How can a small protein hold on to a helical surface where greasy side chains lie right beside charged ones? Covering nonpolar groups releases ordered water, but covering a charge costs energy unless it finds a partner. This site on the global DNA-binding transcriptional dual regulator of Legionella feeleii poses that problem, mixing phenylalanine, leucine and isoleucine with glutamate, arginine and lysine. The binder is an 87-residue helical minibinder.

Target sequence: MSPVTETKSQSLMENNSFAQAIESEIRRFEKHDGISLYGLIMETVERALLQTIMNKCLYNQSRAARMLGLSRTNLRLKLRHYFGDKYFKGQVQL

Starting binder: SEEEFLLEFIQNVLKEQKKRIEEAEKNKKSKKLQIATVRAARIIQLFLAEFFKEISDKFSEEFKKKIERLFKGHQKYLDKVLDELEN

The predicted pose of the binder on its target:
């Protein structure tokens, strides 16, 4: 039985690499007016989720709203916000 | 399938991160904002990797290897971009 092995295992658990990595990134995140860590993270994830669900629902907004648990009105606001006219039929021709 | 959905979602997250980083540079956003964008992407990547690790036992080894390759490649991209911005 090696005290070093036990100490190393406890250190790894106490130094949980995920928790330490997150804390390090947050400490290094510079705060300024107009820069929101919450916004940068959540908008990236939400855009990806909406894109994935719209593809799964074959661009049917009513089906996507039901799947997401959102009102159709709220979903349409988010789709406009992130994608402009992409998911609105017959609105853009180039 | 659950694997197909998760793969598409992960790919869309990684693509969106890359898009936001590239657009910040193209639109000549401040270096501070560009660094913040990359750091937010690194945080997302940490959560995504930890989440996948916690649920991966139910997926095929082939699928797990595919996701691990995606994460490794994307991590290298984020590290490169951050290094260029900070130097």
């Amino acid at each position: 039985m090696s005290p070093v092995t036990e100490t190393k295992s406890q250190s790894l658990m106490e130094n949980n690499s995920f928790a330490q990595a997150i804390e390090s990134e947050i400490r290094r995140f510079e705060k300024h007016d107009g820069i929101s860590l919450y916004g940068l993270i959540m908008e990236t994830v939400e855009r990806a989720l909406l894109q994935t669900i719209m593809n799964k629902c074959l661009y049917n907004q009513s089906r996507a709203a039901r799947m997401l648990g959102l009102s159709r009105t709220n979903l349409r606001l988010k789709l406009r916000h992130y994608f402009g006219d992409k998911y609105f039929k017959g609105q853009v021709q180039l | 399938s659950e694997e197909e959905f998760l793969l598409e979602f992960i790919q869309n997250v990684l693509k969106e991160q890359k898009k936001r980083i590239e657009e910040a540079e193209k639109n000549k956003k401040s270096k501070k904002l560009q660094i913040a964008t990359v750091r937010a992407a690194r945080i997302i990547q940490l959560f995504l990797a930890e989440f996948f690790k916690e649920i991966s036992d139910k997926f095929s080894e082939e699928f797990k290897k595919k996701i691990e390759r995606l994460f490794k490649g994307h991590q290298k991209y984020l590290d490169k971009v951050l290094d260029e911005l900070e130097n």

All structures and binding effects here are computed estimates that only experiments could confirm. Every replacement is made in the binder, and each variant is compared with the parent sequence, meaning the best design up to that point.

## Variant 1: positions 17 and 36

What happens when Q17->N in helix 1 is combined with A36->E in helix 2? The variant is predicted to bind much more weakly and is set aside. In the parent, binder Q17 only grazes target T44, while A36 rests against target F29 and I35. A carboxylate would plausibly be unwelcome against those nonpolar groups, but the variant cannot be placed reliably on the target, and neither replacement can be singled out.

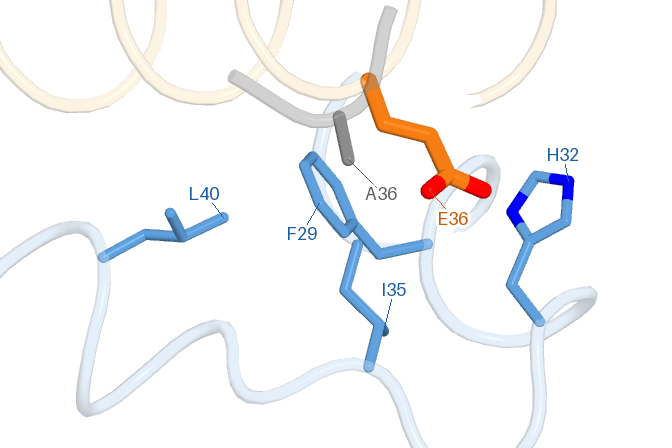
A36->E near target F29, H32, I35 and L40, with the old side chain gray, the new one orange and target residues blue. The close-ups each come from a single predicted structure, whose polar contacts are dashed; the text follows the consensus of the predictions, so the two can differ.

## Variant 2: position 32

How does K32->H in helix 2 affect binding? Predicted binding is essentially unchanged, so the parent stays. The lysine lies against target H32. The new histidine adds hydrogen bonds to that residue and also reaches target I35. These bring no net gain, perhaps because exposed polar groups already bond well with water.

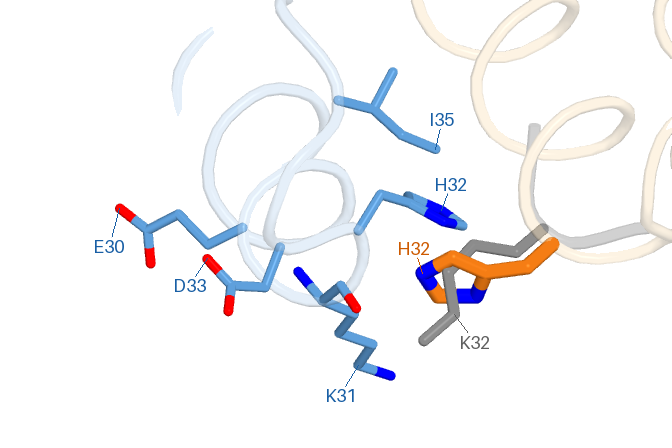
K32->H with target K31, H32, D33 and I35.

## Variant 3: position 43

What does I43->K, midway along helix 2, do? This variant is predicted to bind far more weakly and is dropped. Binder I43 nestles among target E25, I26, L37 and I41, a largely hydrophobic setting. With lysine, no dependable binding arrangement emerges. The likely cost is burying a charge where an isoleucine fitted, even with a glutamate nearby.

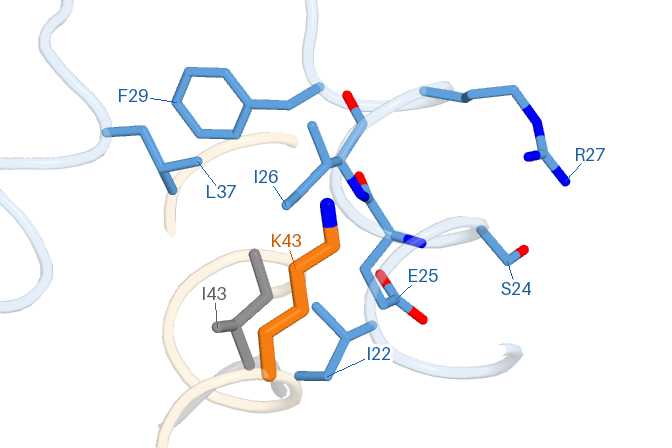
I43->K overlaid on the parent's pose, among target I22, E25, I26, F29 and L37.

## Variant 4: position 43

And what about I43->L? Leucine is predicted to bind more weakly, and isoleucine stays. The leucine keeps the same target neighbors and also touches I22 and F29, so lost contacts do not explain the result. The two isomers branch at different carbons, which suggests that this spot selects for shape as well as hydrophobicity.

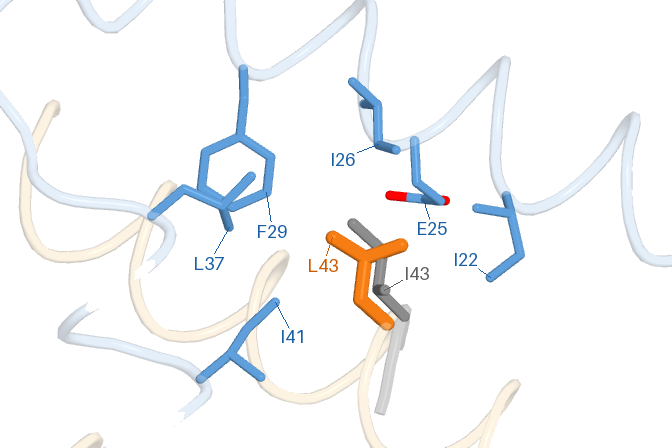
I43->L among target I22, E25, I26, F29, L37 and I41.

## Variant 5: position 39

What follows from R39->I in helix 2? The variant is predicted to bind more tightly and becomes the parent sequence. Binder R39 forms a salt bridge with target E25, but it also lies against target F29 and the positively charged R28. Isoleucine gives up the bridge and packs against all three. Nonpolar contact and relief from repulsion at this position probably outweigh the lost ion pair, although binder R42 now sits close to target R28.

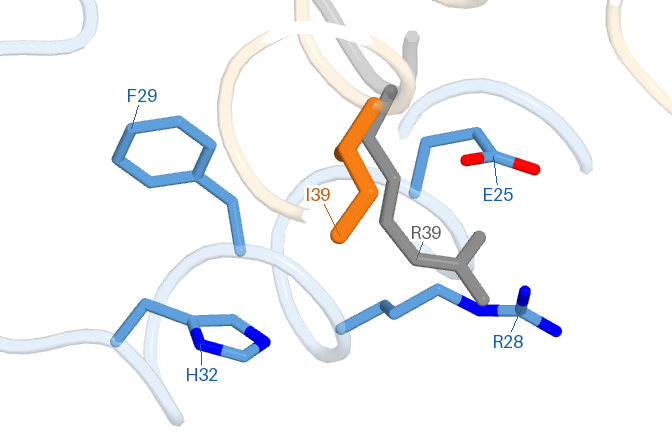
R39->I beside target E25, R28, F29 and H32.

## Variant 6: position 33

Does L33->F in helix 2 make a difference? It is predicted to bind about as tightly as the parent and is not kept. Both side chains lean on target I35, and the larger ring finds no new partner. Elsewhere, binder R20 gains packing against target T44 while binder L82 leaves target R28. Either hydrophobic residue seems adequate here.

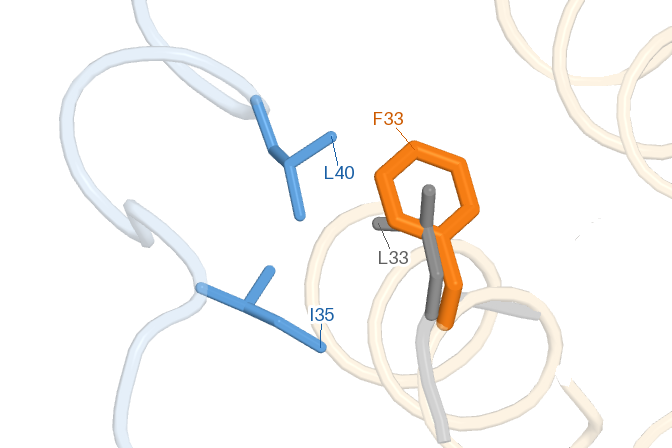
L33->F near target I35 and L40.

## Variant 7: position 13

How does V13->S in helix 1 fare? The serine variant is predicted to bind more weakly, so valine remains. Binder V13 sits against target A48, whereas serine scarcely reaches it. An alanine offers only a methyl group, so the binder probably has to supply the nonpolar bulk that closes the gap.

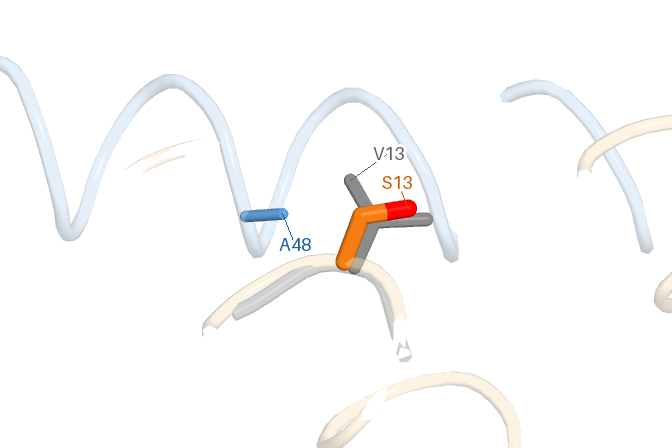
V13->S opposite target A48.

## Variant 8: positions 46 and 82

What is the effect of L46->W in helix 2 together with L82->R in helix 3? The pair is predicted to bind much more weakly and is discarded. Binder L46 covers target F18, A21 and I22, and tryptophan loses I22. Binder position 82 trades packing on target R28 for a salt bridge with target E25, and binder I39 also loses R28. The bulky ring, the new charge or both may disturb the fit.

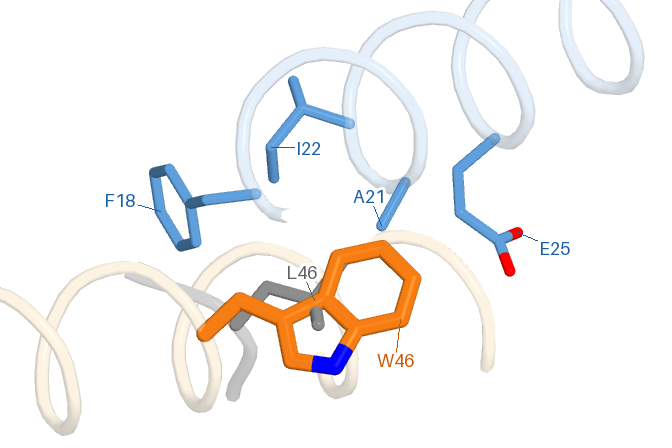
L46->W beside target F18, A21, I22 and E25.

## Variant 9: position 5

What does F5->L, near the start of helix 1, change? Predicted binding holds about level, and the parent is retained. Binder F5 packs against target T52, I53 and K56. Leucine keeps T52 and K56 but lets go of I53, so neither that contact nor the aromatic ring appears essential.

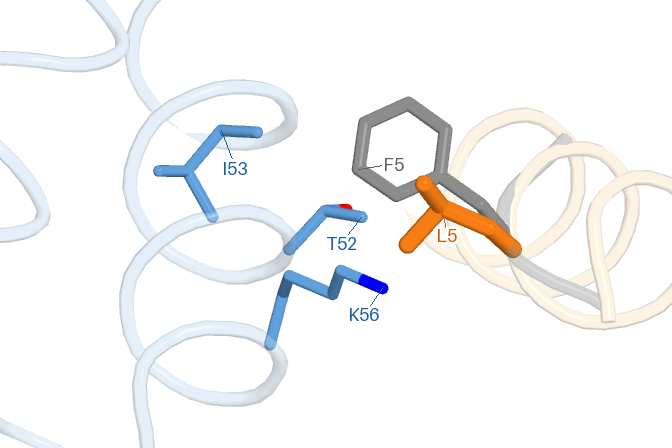
F5->L with target T52, I53 and K56.

## Variant 10: position 57

Does D57->S in helix 2 matter? The variant is predicted to bind much as the parent does and is not adopted. Neither aspartate nor serine makes lasting contact with the target here, which fits the lack of an effect.

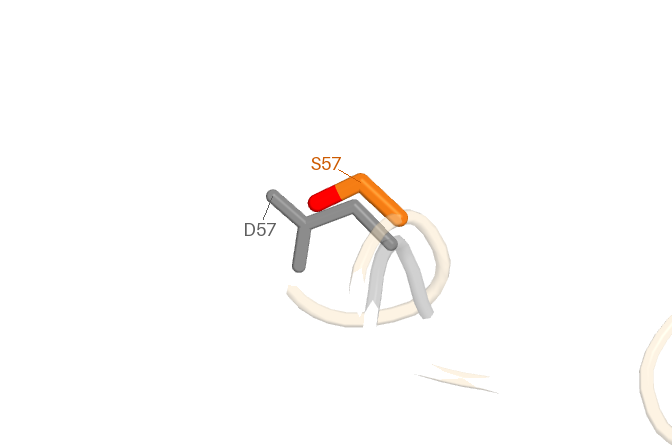
D57->S, with no target residue near enough to be drawn.

## Variant 11: positions 5 and 39

What if F5->L is paired with I39->R? This combination is predicted to bind more weakly, and the parent stands. Binder L5 again misses target I53. Binder R39 recovers its salt bridge with target E25, along with its uncomfortable closeness to target R28. Because F5->L alone is neutral in the same parent, the arginine is the likely cause, in agreement with variant 5.

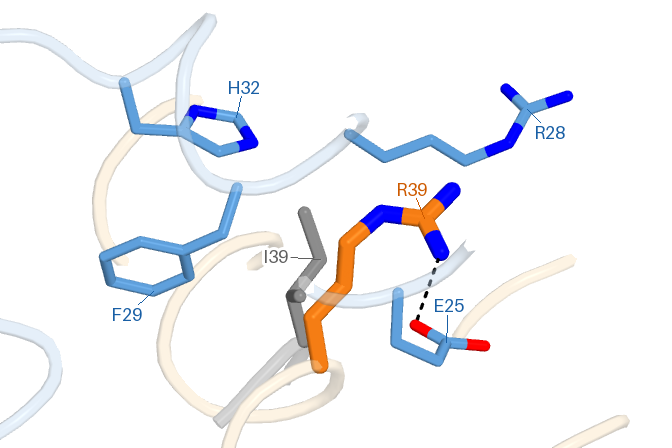
I39->R beside target E25, R28, F29 and H32.

## Variant 12: positions 17 and 64

How do Q17->A in helix 1 and K64->R in helix 3 perform together? They give a variant that is predicted to bind more tightly, and both pass into the new parent sequence. Binder position 17 only brushes target T44 before and after, and position 64 has no persistent target contact. Binder R20 gains packing against T44, but it also does so in variants that do not improve, so the contacts leave the gain unexplained. Alanine's preference for helices might contribute, though neither replacement is tested alone.

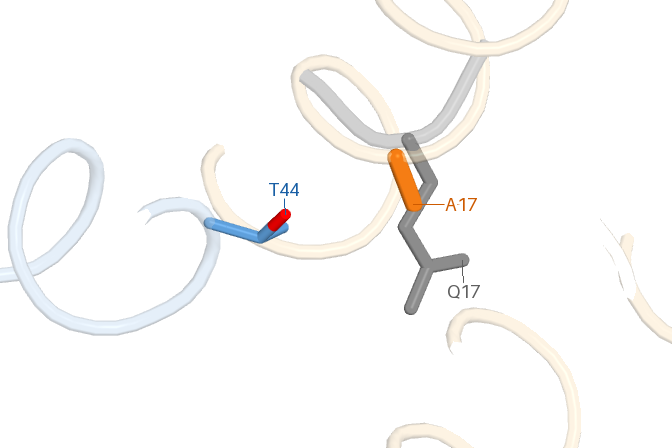
Q17->A near target T44.

## Variant 13: positions 39 and 47

What comes of I39->Q with F47->W, both in helix 2? The result is predicted to bind far more weakly, and neither is kept. Glutamine abandons the isoleucine's packing against target E25, R28 and F29 for a hydrogen bond to target H32. Tryptophan meets target F18 and I22 just as phenylalanine does, while binder I43 loses target L37. Lost nonpolar cover at position 39 would fit the earlier arginine results, but crowding by the larger ring could also be responsible.

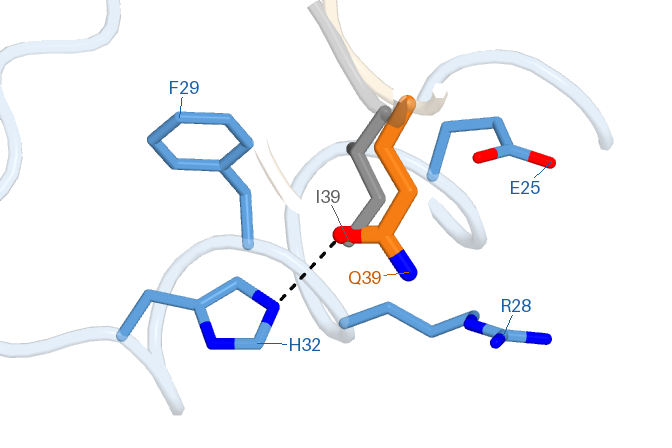
I39->Q with target E25, R28, F29 and H32.

## Variant 14: positions 9 and 35

What happens with F9->D in helix 1 and I35->H in helix 2? This variant is predicted to bind much more weakly and goes no further. Binder F9 covers target A48, L49 and T52, whereas aspartate makes only a salt bridge with target K56. Neighboring binder F5 and E8 lose packing too. Binder I35 rests on target H32, but histidine merely skims target R28. Both replacements remove hydrophobic contact, so either could account for the decline.

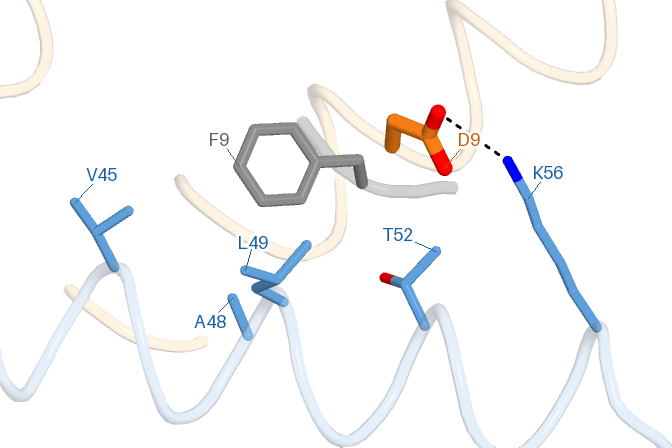
F9->D near target V45, A48, L49, T52 and K56.

## Variant 15: position 32

What does K32->S in helix 2 bring? Serine is predicted to bind more tightly, and this variant becomes the parent sequence. The lysine now lies against target H32 and I35 and hydrogen bonds to the backbone of target D33. Serine keeps only a hydrogen bond to target H32. Histidine also bonds to that residue in an earlier parent without benefit, so the bond alone is an unlikely explanation. A short side chain may fit this target loop more easily and lose less freedom on binding.

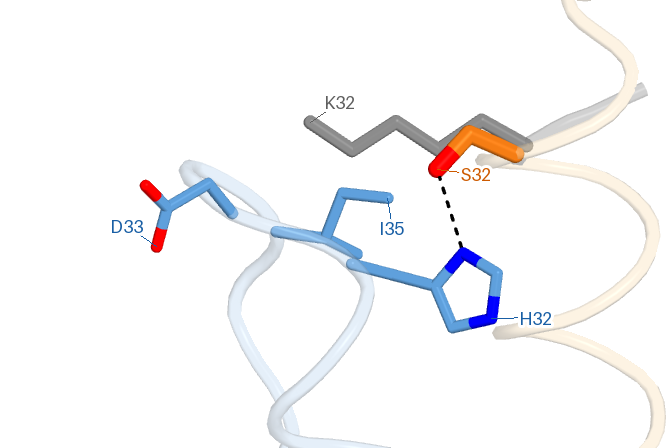
K32->S beside target H32, D33 and I35.

## Variant 16: positions 16 and 40

How does the binder respond to E16->R in helix 1 plus A40->N in helix 2? It is predicted to bind far more weakly, so both are rejected. Binder E16 forms a salt bridge with target R47, and arginine puts a like charge there instead. Binder A40 sits against target L40, and asparagine brings a polar amide against both L40 and F29. Repulsion and a poorly solvated amide are each plausible costs, and this variant cannot separate them.

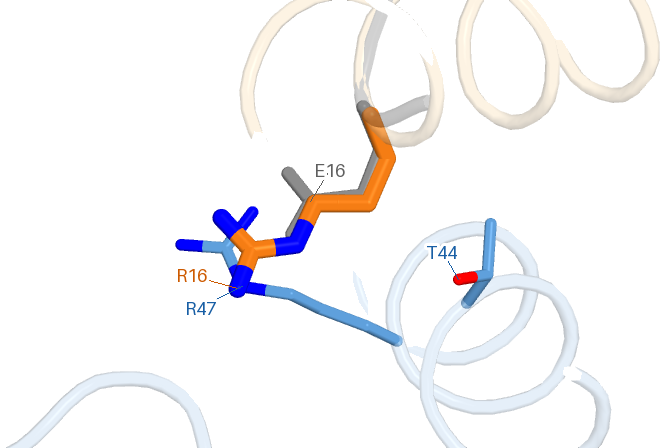
E16->R opposite target T44 and R47.

## Variant 17: position 20

What is the effect of R20->K in helix 1? Predicted binding stays about the same, and arginine is retained. Binder R20 forms a salt bridge with target E43 and a hydrogen bond with target T44. Lysine keeps the bridge, loses the hydrogen bond and packs against target L40 instead. Either positive side chain appears to serve.

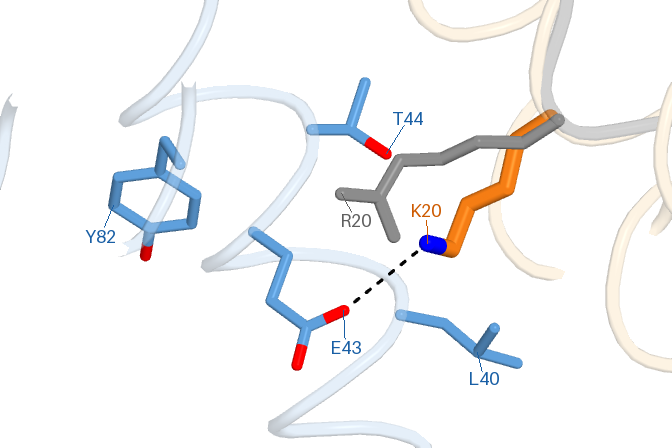
R20->K with target L40, E43, T44 and Y82.

## The resulting design

The best design is variant 15, which carries Q17->A, K32->S, R39->I and K64->R. It is predicted to bind far more tightly than the starting binder, with a confidently modelled interface.

Final binder: SEEEFLLEFIQNVLKEAKKRIEEAEKNKKSKSLQIATVIAARIIQLFLAEFFKEISDKFSEEFRKKIERLFKGHQKYLDKVLDELEN

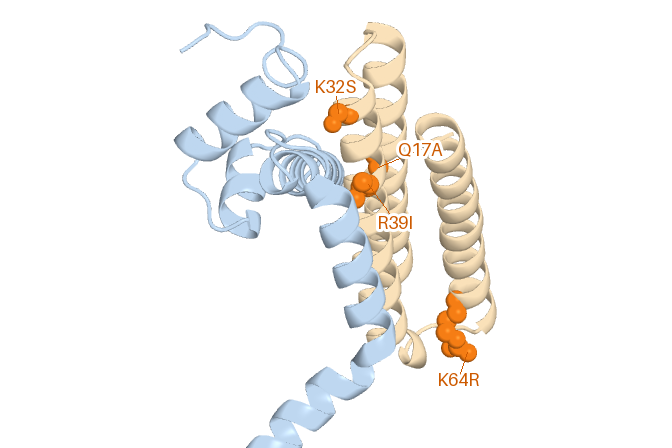
The whole final complex, with the target pale blue, the binder pale orange and the side chains that differ from the start as orange spheres.

What does this target want from a binder? The predictions favor a close-fitting hydrophobic face on helix 2. Position 43 prefers isoleucine to leucine or lysine against target L37 and I41, and position 39 prefers isoleucine to arginine between target E25, R28 and F29. Binder L46 and F47 cover target F18 and I22, while the small A36 and A40 meet target F29, I35 and L40. These last four are changed only in pairs with other positions, so their individual needs are less certain. Serine is favored at position 32, beside target H32.

On helix 1, the predictions favor valine over serine at position 13, with F9, also changed only in a pair, helping it cover target A48. Position 5 accepts phenylalanine or leucine. The modelled interface pairs binder E16 with target R47, and arginine or lysine at position 20 with target E43. Binder A17 and R64 are favored as a pair, for reasons that remain unclear.

The predictions argue against placing charged or polar groups on the hydrophobic patches, and they give no support for enlarging side chains that already fit. Above all, they discourage accepting a salt bridge that costs nonpolar packing or leaves a like charge next door.